Editing a nanobody against a phage-type lysozyme

The target was a phage-type lysozyme from Imparidentia.

Target sequence: MAWLTASEVDRIKAQLKVDEGFDDKIYLDSVGLRTFGIGHLIKEGDPEYKLEVGTSIGQDRIDSAFVQDFNEAAALTKEIYPECETWPSEVKEIIVNMAFNLGGRLKGFKNLAKALEKRNWTTAADEMKNSKWYGQVKSRGERLVSRMRAVKDK

Starting nanobody, numbered sequentially along the chain: EVQLLESGGGEVQPGGSLRLSCAASGFTLSNYWMSWYRQAPGKQREWVSIILDSGNTLYAESVKGRFTISRDNAKNTLYLQMSSLRAEDTAVYYCARFEKIDGGDNYRYYIAYWGQGTLVTVKP

All structures and binding changes here were computed by a model that predicts each variant's interface, and none was measured.

1. The first step paired Trp33Asn in the nanobody's CDR1 with Arg108Met in CDR3, and was predicted to weaken binding greatly. Trp33 had rested against the target's Leu28, Ser30 and Gly32, while Arg108 had made a salt bridge to target Asp23 and a hydrogen bond to the backbone of Phe22. No reliable pose emerged, and losing either the ring or the charge could have been responsible. The starting design remained the template, the best design so far and the base for the next edits.

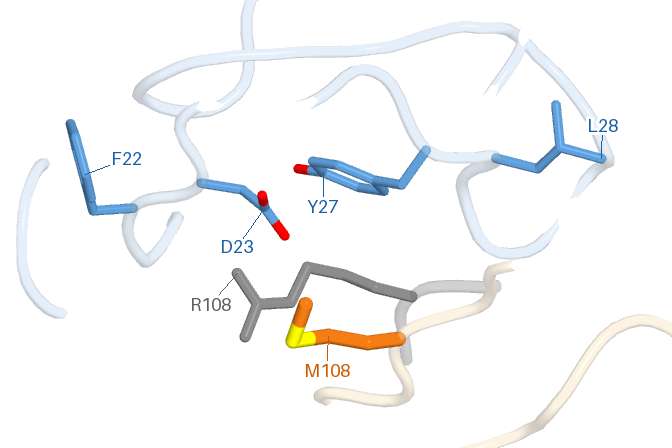
Arg108Met is overlaid on the template's pose, with the old side chain gray, the new one orange, and target Phe22, Asp23, Tyr27 and Leu28 blue. These views use one predicted model apiece and draw its polar contacts as dashes; the text follows the consensus of the predictions, so the two can differ.

2. Trp33Tyr alone was predicted to strengthen binding. Tyrosine kept a ring against target Leu28 and added hydrogen bonds to the backbone of Asp29 and Ser30, suggesting that its hydroxyl suited this stretch of main chain. In the binder's CDR2, Leu52 also gained contact with target Val31 and Gly32, and Leu58 with Gly32. This variant became the template.

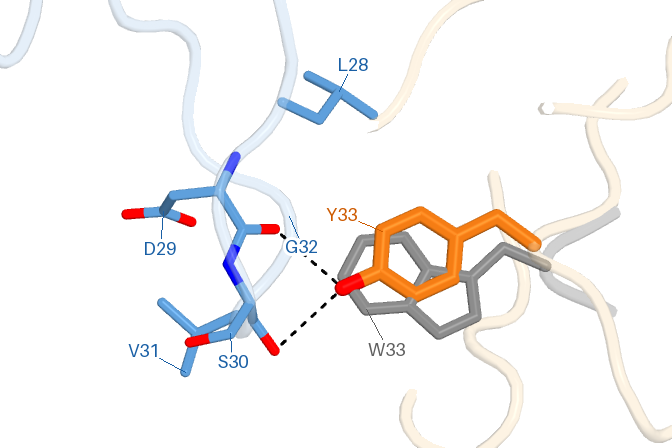
Trp33Tyr is shown beside target residues Leu28 through Gly32.

3. Tyr33Gln with Leu52Asn weakened predicted binding sharply. The model could no longer place the nanobody with confidence. Glutamine can form hydrogen bonds but has no ring to cover target Leu28, and asparagine is a polar partner for target Val31, so both edits may have given up hydrophobic contact.

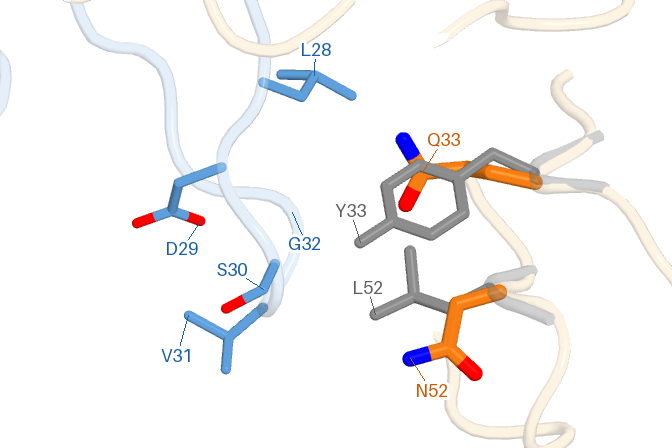
Tyr33Gln and Leu52Asn are overlaid on the template's pose near target Leu28 through Gly32.

4. Combining Leu58Thr in CDR2 with Phe98Trp and Tyr110Val in CDR3 was predicted to weaken binding severely. In the template, Leu58 touched target Gly32, Phe98 lay against target Leu28 and Val53, and Tyr110 met target Tyr27 while hydrogen bonding to Asp23. Valine cannot make that bond and tryptophan may have been too bulky, but the pose was uncertain and no edit could be singled out.

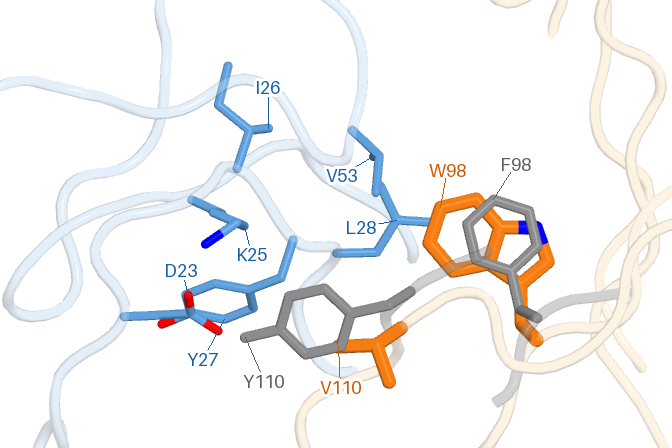
Tyr110Val and Phe98Trp appear with target Asp23, Tyr27, Leu28 and Val53.

5. The adjacent CDR3 edits Gly104Arg, Asp105His and Asn106Thr made predicted binding far weaker. The binder's Asp105 had formed a salt bridge with target Arg143 and hydrogen bonded to Ser139, while its neighbours Gly104 and Asn106 had bonded to target Lys138 and Glu20, respectively. Removing an acid and adding arginine beside this positively charged helix was plausibly unfavorable, although there was no dependable pose to check.

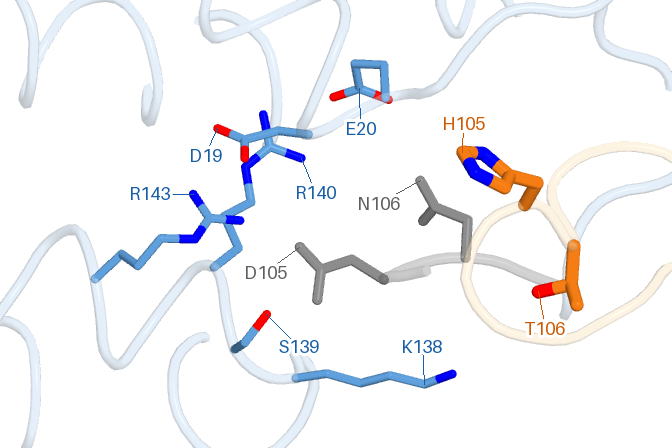
Asp105His and Asn106Thr are overlaid on the template's pose near target Glu20, Lys138, Ser139 and Arg143.

6. Leu58Asn together with Asp105Gly was predicted to weaken binding. The nanobody adopted a different pose, in which Asn58 touched target Leu28 and hydrogen bonded to the backbone of Gly32. The binder's Gly105 made no lasting contact, so the new interactions may not have repaid the lost hold on the helix.

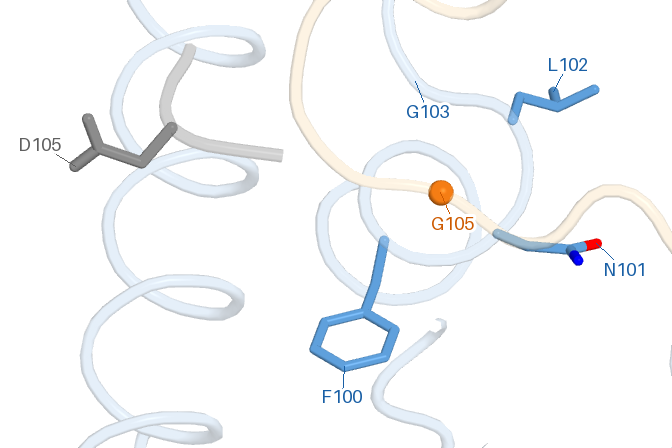
Asp105Gly is shown with the template laid onto the variant's pose, near target Phe100 through Gly103.

7. With Tyr33His, Phe98Val and Tyr110Phe, the model predicted much weaker binding and found no convincing pose. Histidine and valine offered less surface to target Leu28, and phenylalanine lacked the hydroxyl with which Tyr110 could bond to target Asp23. Any of these might have mattered, and the template still carried only Trp33Tyr.

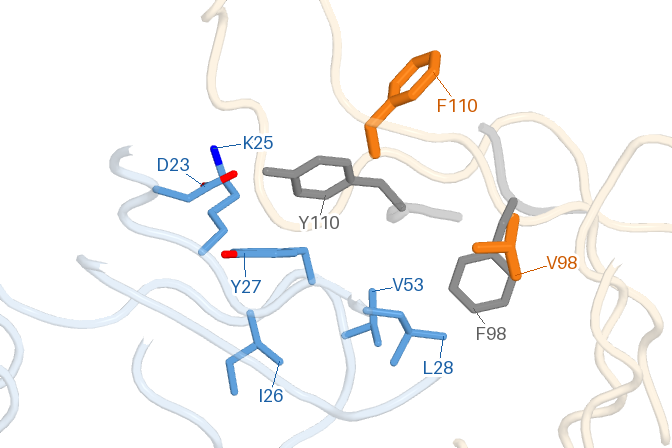
Tyr110Phe and Phe98Val are overlaid on the template's pose beside target Asp23, Tyr27, Leu28 and Val53.

8. With Phe98Tyr, Arg108Lys and Tyr110His, the model predicted stronger binding. In the template, Arg108 had merely leaned on target Asp23 and Tyr27. Lys108 kept those contacts and added a salt bridge to Asp23 and a hydrogen bond to the backbone of target Phe22. His110 preserved the hydrogen bond to Asp23 and the contact with Tyr27, while Tyr98 stayed on target Leu28 but lost Val53. Better pairing around Asp23 was a plausible cause, though the edits were not separated, and all three entered the template.

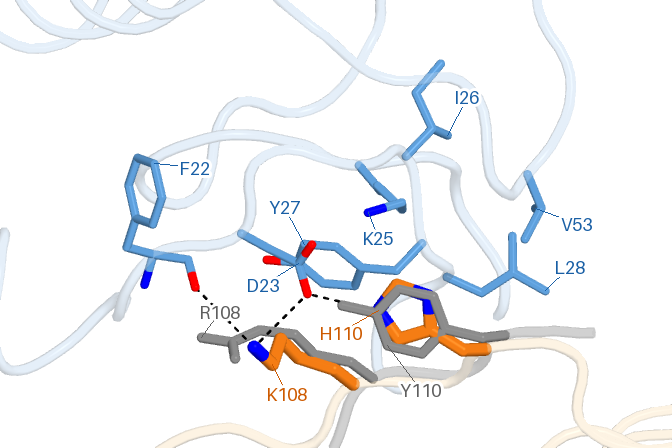
Arg108Lys and Tyr110His appear with target Phe22, Asp23 and Tyr27.

9. Tyr33Gly plus Asp105Asn was predicted to weaken binding drastically, and left the pose unresolved. Glycine removed the side chain that had engaged target Leu28, Asp29 and Ser30. Asparagine kept roughly the shape of aspartate but not the charge that had paired with target Arg143, so separate parts of the interface may have suffered at once.

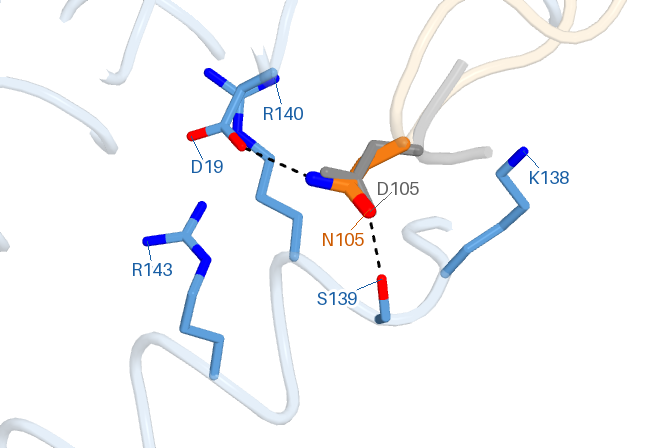
Asp105Asn is shown with target Asp19, Ser139, Arg140 and Arg143.

10. The single edit Leu52Asp weakened predicted binding by a wide margin. The binder's Leu52 had sat against target Val31, and the variant had no trustworthy pose. A carboxylate is costly to pull out of water and place against a nonpolar side chain, which probably made it a poor fit here.

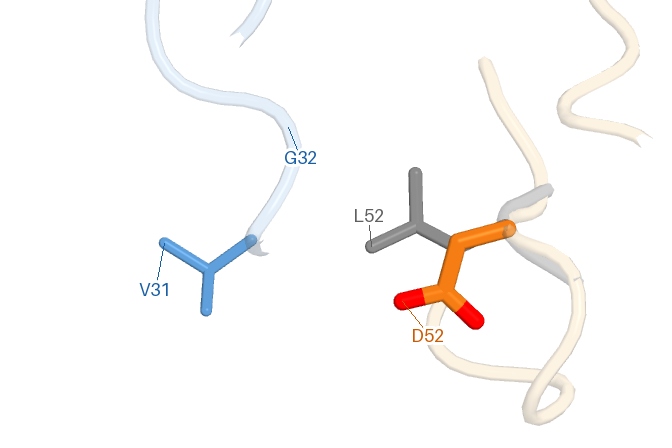
Leu52Asp is overlaid on the template's pose next to target Val31 and Gly32.

11. Next came Tyr33Asp and Tyr98Leu, which were predicted to weaken binding greatly. Both tyrosines had pressed against target Leu28 from different binder loops. The resulting complex was too uncertain to interpret, but the loss of aromatic cover for that leucine was a reasonable explanation.

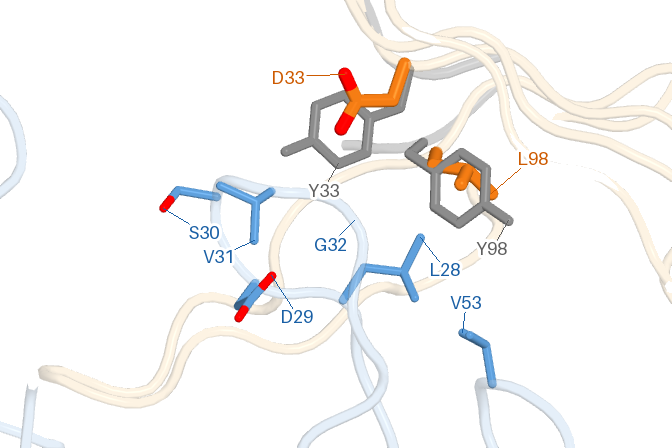
Tyr33Asp and Tyr98Leu are overlaid on the template's pose near target Leu28, Asp29, Ser30 and Val53.

12. Predicted binding became far weaker with Tyr33Phe, Glu99Leu and Ile101Thr. Phenylalanine retained the ring but had no hydroxyl to offer the backbone of target Asp29 and Ser30. Glu99 and Ile101, in CDR3, had made no persistent target contact. Even so, with three edits and no reliable pose, the loss could not be assigned to the hydroxyl.

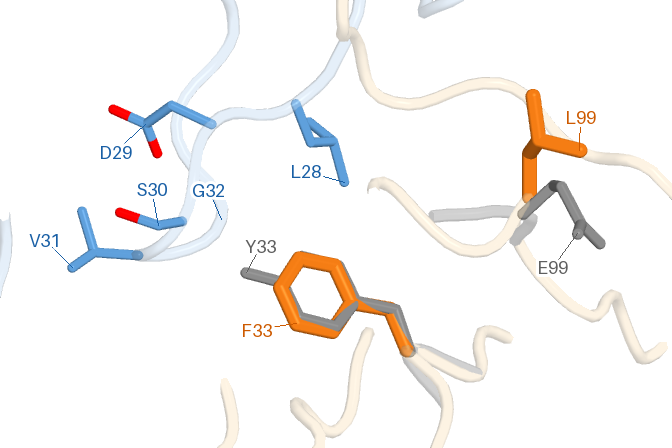
Tyr33Phe and Glu99Leu are overlaid on the template's pose with target Leu28 through Gly32.

13. Tyr109Asn, in CDR3, was predicted to weaken binding severely. The binder's Tyr109 had shared a main-chain hydrogen bond with target Leu28 and nestled against Leu28 and Asp29. Asparagine could in principle keep that bond, yet the model settled on no clear pose, suggesting that the large ring helped hold the loop against the target strand.

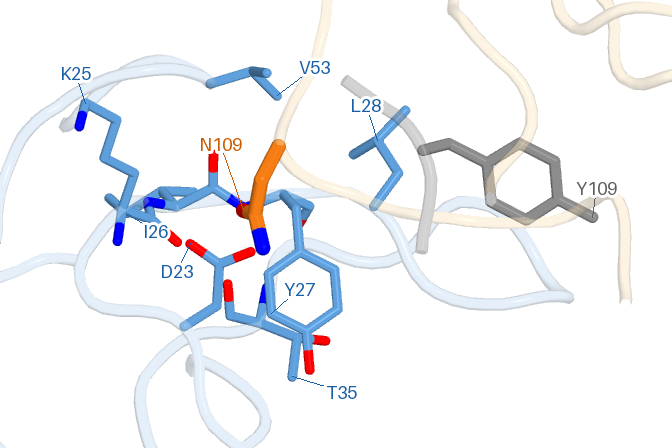
Tyr109Asn is overlaid on the template's pose near target Tyr27, Leu28 and Thr35.

14. On its own, Tyr33Leu made predicted binding much weaker and the nanobody's placement doubtful. Leucine could offer hydrophobic surface to target Leu28, but its side chain could not hydrogen bond to Asp29 or Ser30. Hydrophobicity alone therefore seemed insufficient at this position.

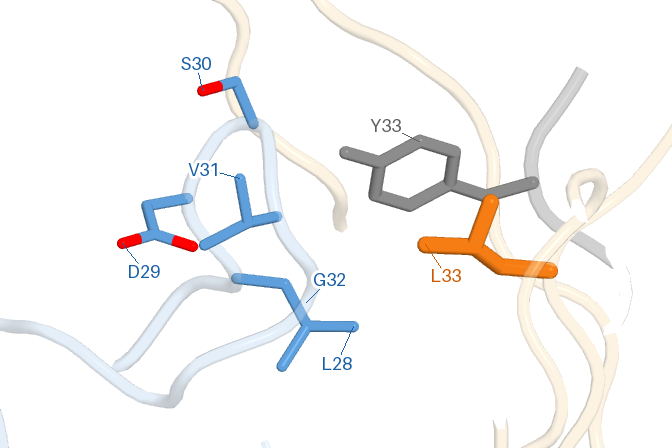
Tyr33Leu appears beside target Leu28 through Gly32.

15. Glu99Leu and Ile101Thr, this time with Tyr33 intact, were predicted to weaken binding sharply. Neither original residue had consistently touched the target and no firm pose emerged, so contacts did not explain the result. Because this pair sufficed for a large loss, step 12 said little about Tyr33Phe itself.

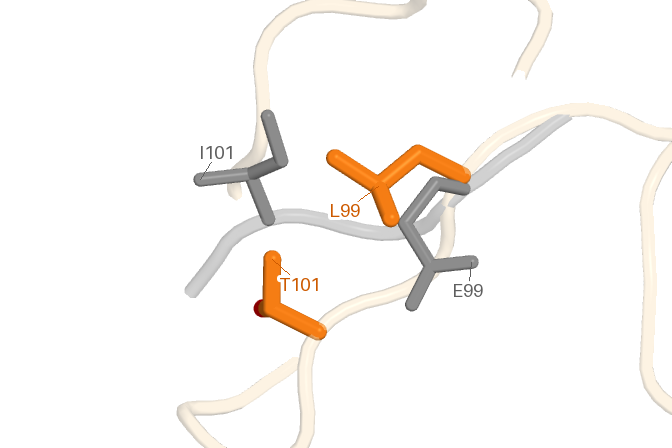
Ile101Thr and Glu99Leu are overlaid on the template's pose, with no target residue close enough to draw.

16. Glu99Leu and Asp102Glu were predicted to strengthen binding, and both joined the template. Neither position held a stable target contact in the preceding template or the variant, leaving the gain unexplained. The contrast with step 15 pointed to Ile101Thr as the harmful edit there, perhaps through the shape of CDR3, although Glu102 might instead have compensated for Leu99.

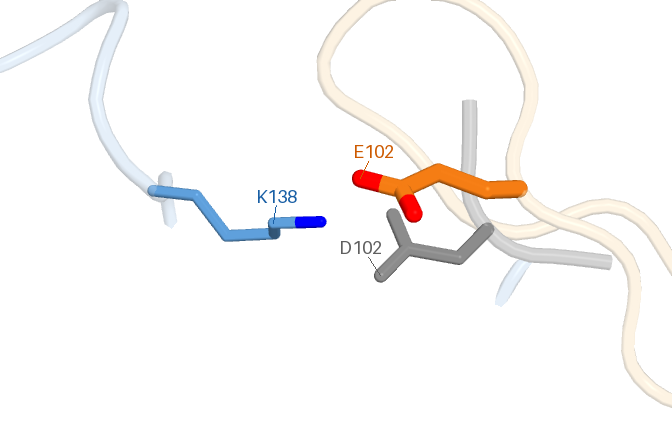
Asp102Glu is shown with target Lys138.

17. Lys108Arg and His110Tyr, which restored the starting residues at both positions, were predicted to weaken binding. Arg108 kept the lysine's contacts and even added a hydrogen bond to the backbone of target Glu20, while Tyr110 matched the histidine's contacts with target Asp23 and Tyr27. The contacts thus did not account for the loss, but the comparison favored Lys108 and His110 as a pair, and the template kept them.

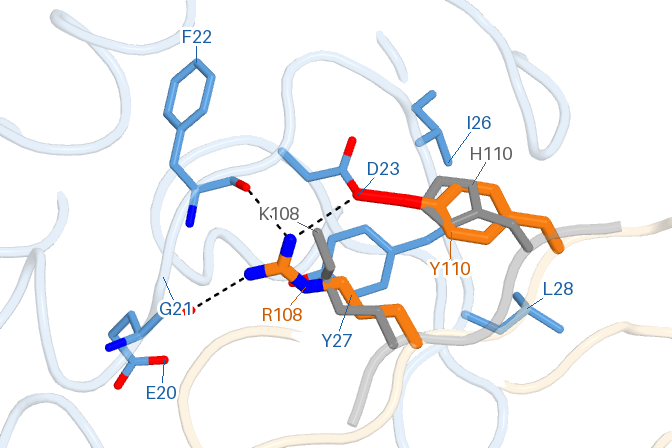
Lys108Arg and His110Tyr appear with target Glu20, Phe22, Asp23 and Tyr27.

The best design overall came from step 16. It carried Trp33Tyr, Phe98Tyr, Glu99Leu, Asp102Glu, Arg108Lys and Tyr110His, had a confidently modelled interface, and was predicted to bind far more strongly than the starting nanobody.

Final sequence: EVQLLESGGGEVQPGGSLRLSCAASGFTLSNYYMSWYRQAPGKQREWVSIILDSGNTLYAESVKGRFTISRDNAKNTLYLQMSSLRAEDTAVYYCARYLKIEGGDNYKYHIAYWGQGTLVTVKP

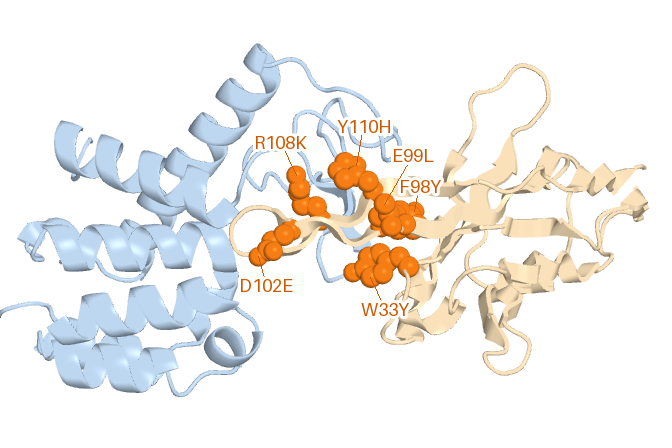
The final complex is shown with the target pale blue, the binder pale orange, and the side chains that differ from the start as orange spheres.

Against this target, the predictions favored aromatic side chains around its Leu28, supplied by the binder's Tyr33, Tyr98 and Tyr109. The clearest preference was for tyrosine at position 33, where it combined a ring with hydrogen bonds to the target backbone and outperformed both tryptophan and leucine. Nearby, the binder's nonpolar Leu52 suited target Val31. At target Asp23 and Tyr27, the favored partners were a positively charged Lys108 and a hydrogen-bonding His110. The binder's Asp105 also seemed worth keeping beside target Ser139 and Arg140, although it was never edited alone and its salt bridge to Arg143 was absent from the final model.

The predictions argued against shrinking the binder's tyrosines at positions 33 and 109, placing an acid at position 52 and, less certainly, replacing Ile101 with threonine. They also favored care with CDR3 residues that made no lasting target contact, since edits there moved predicted binding in both directions.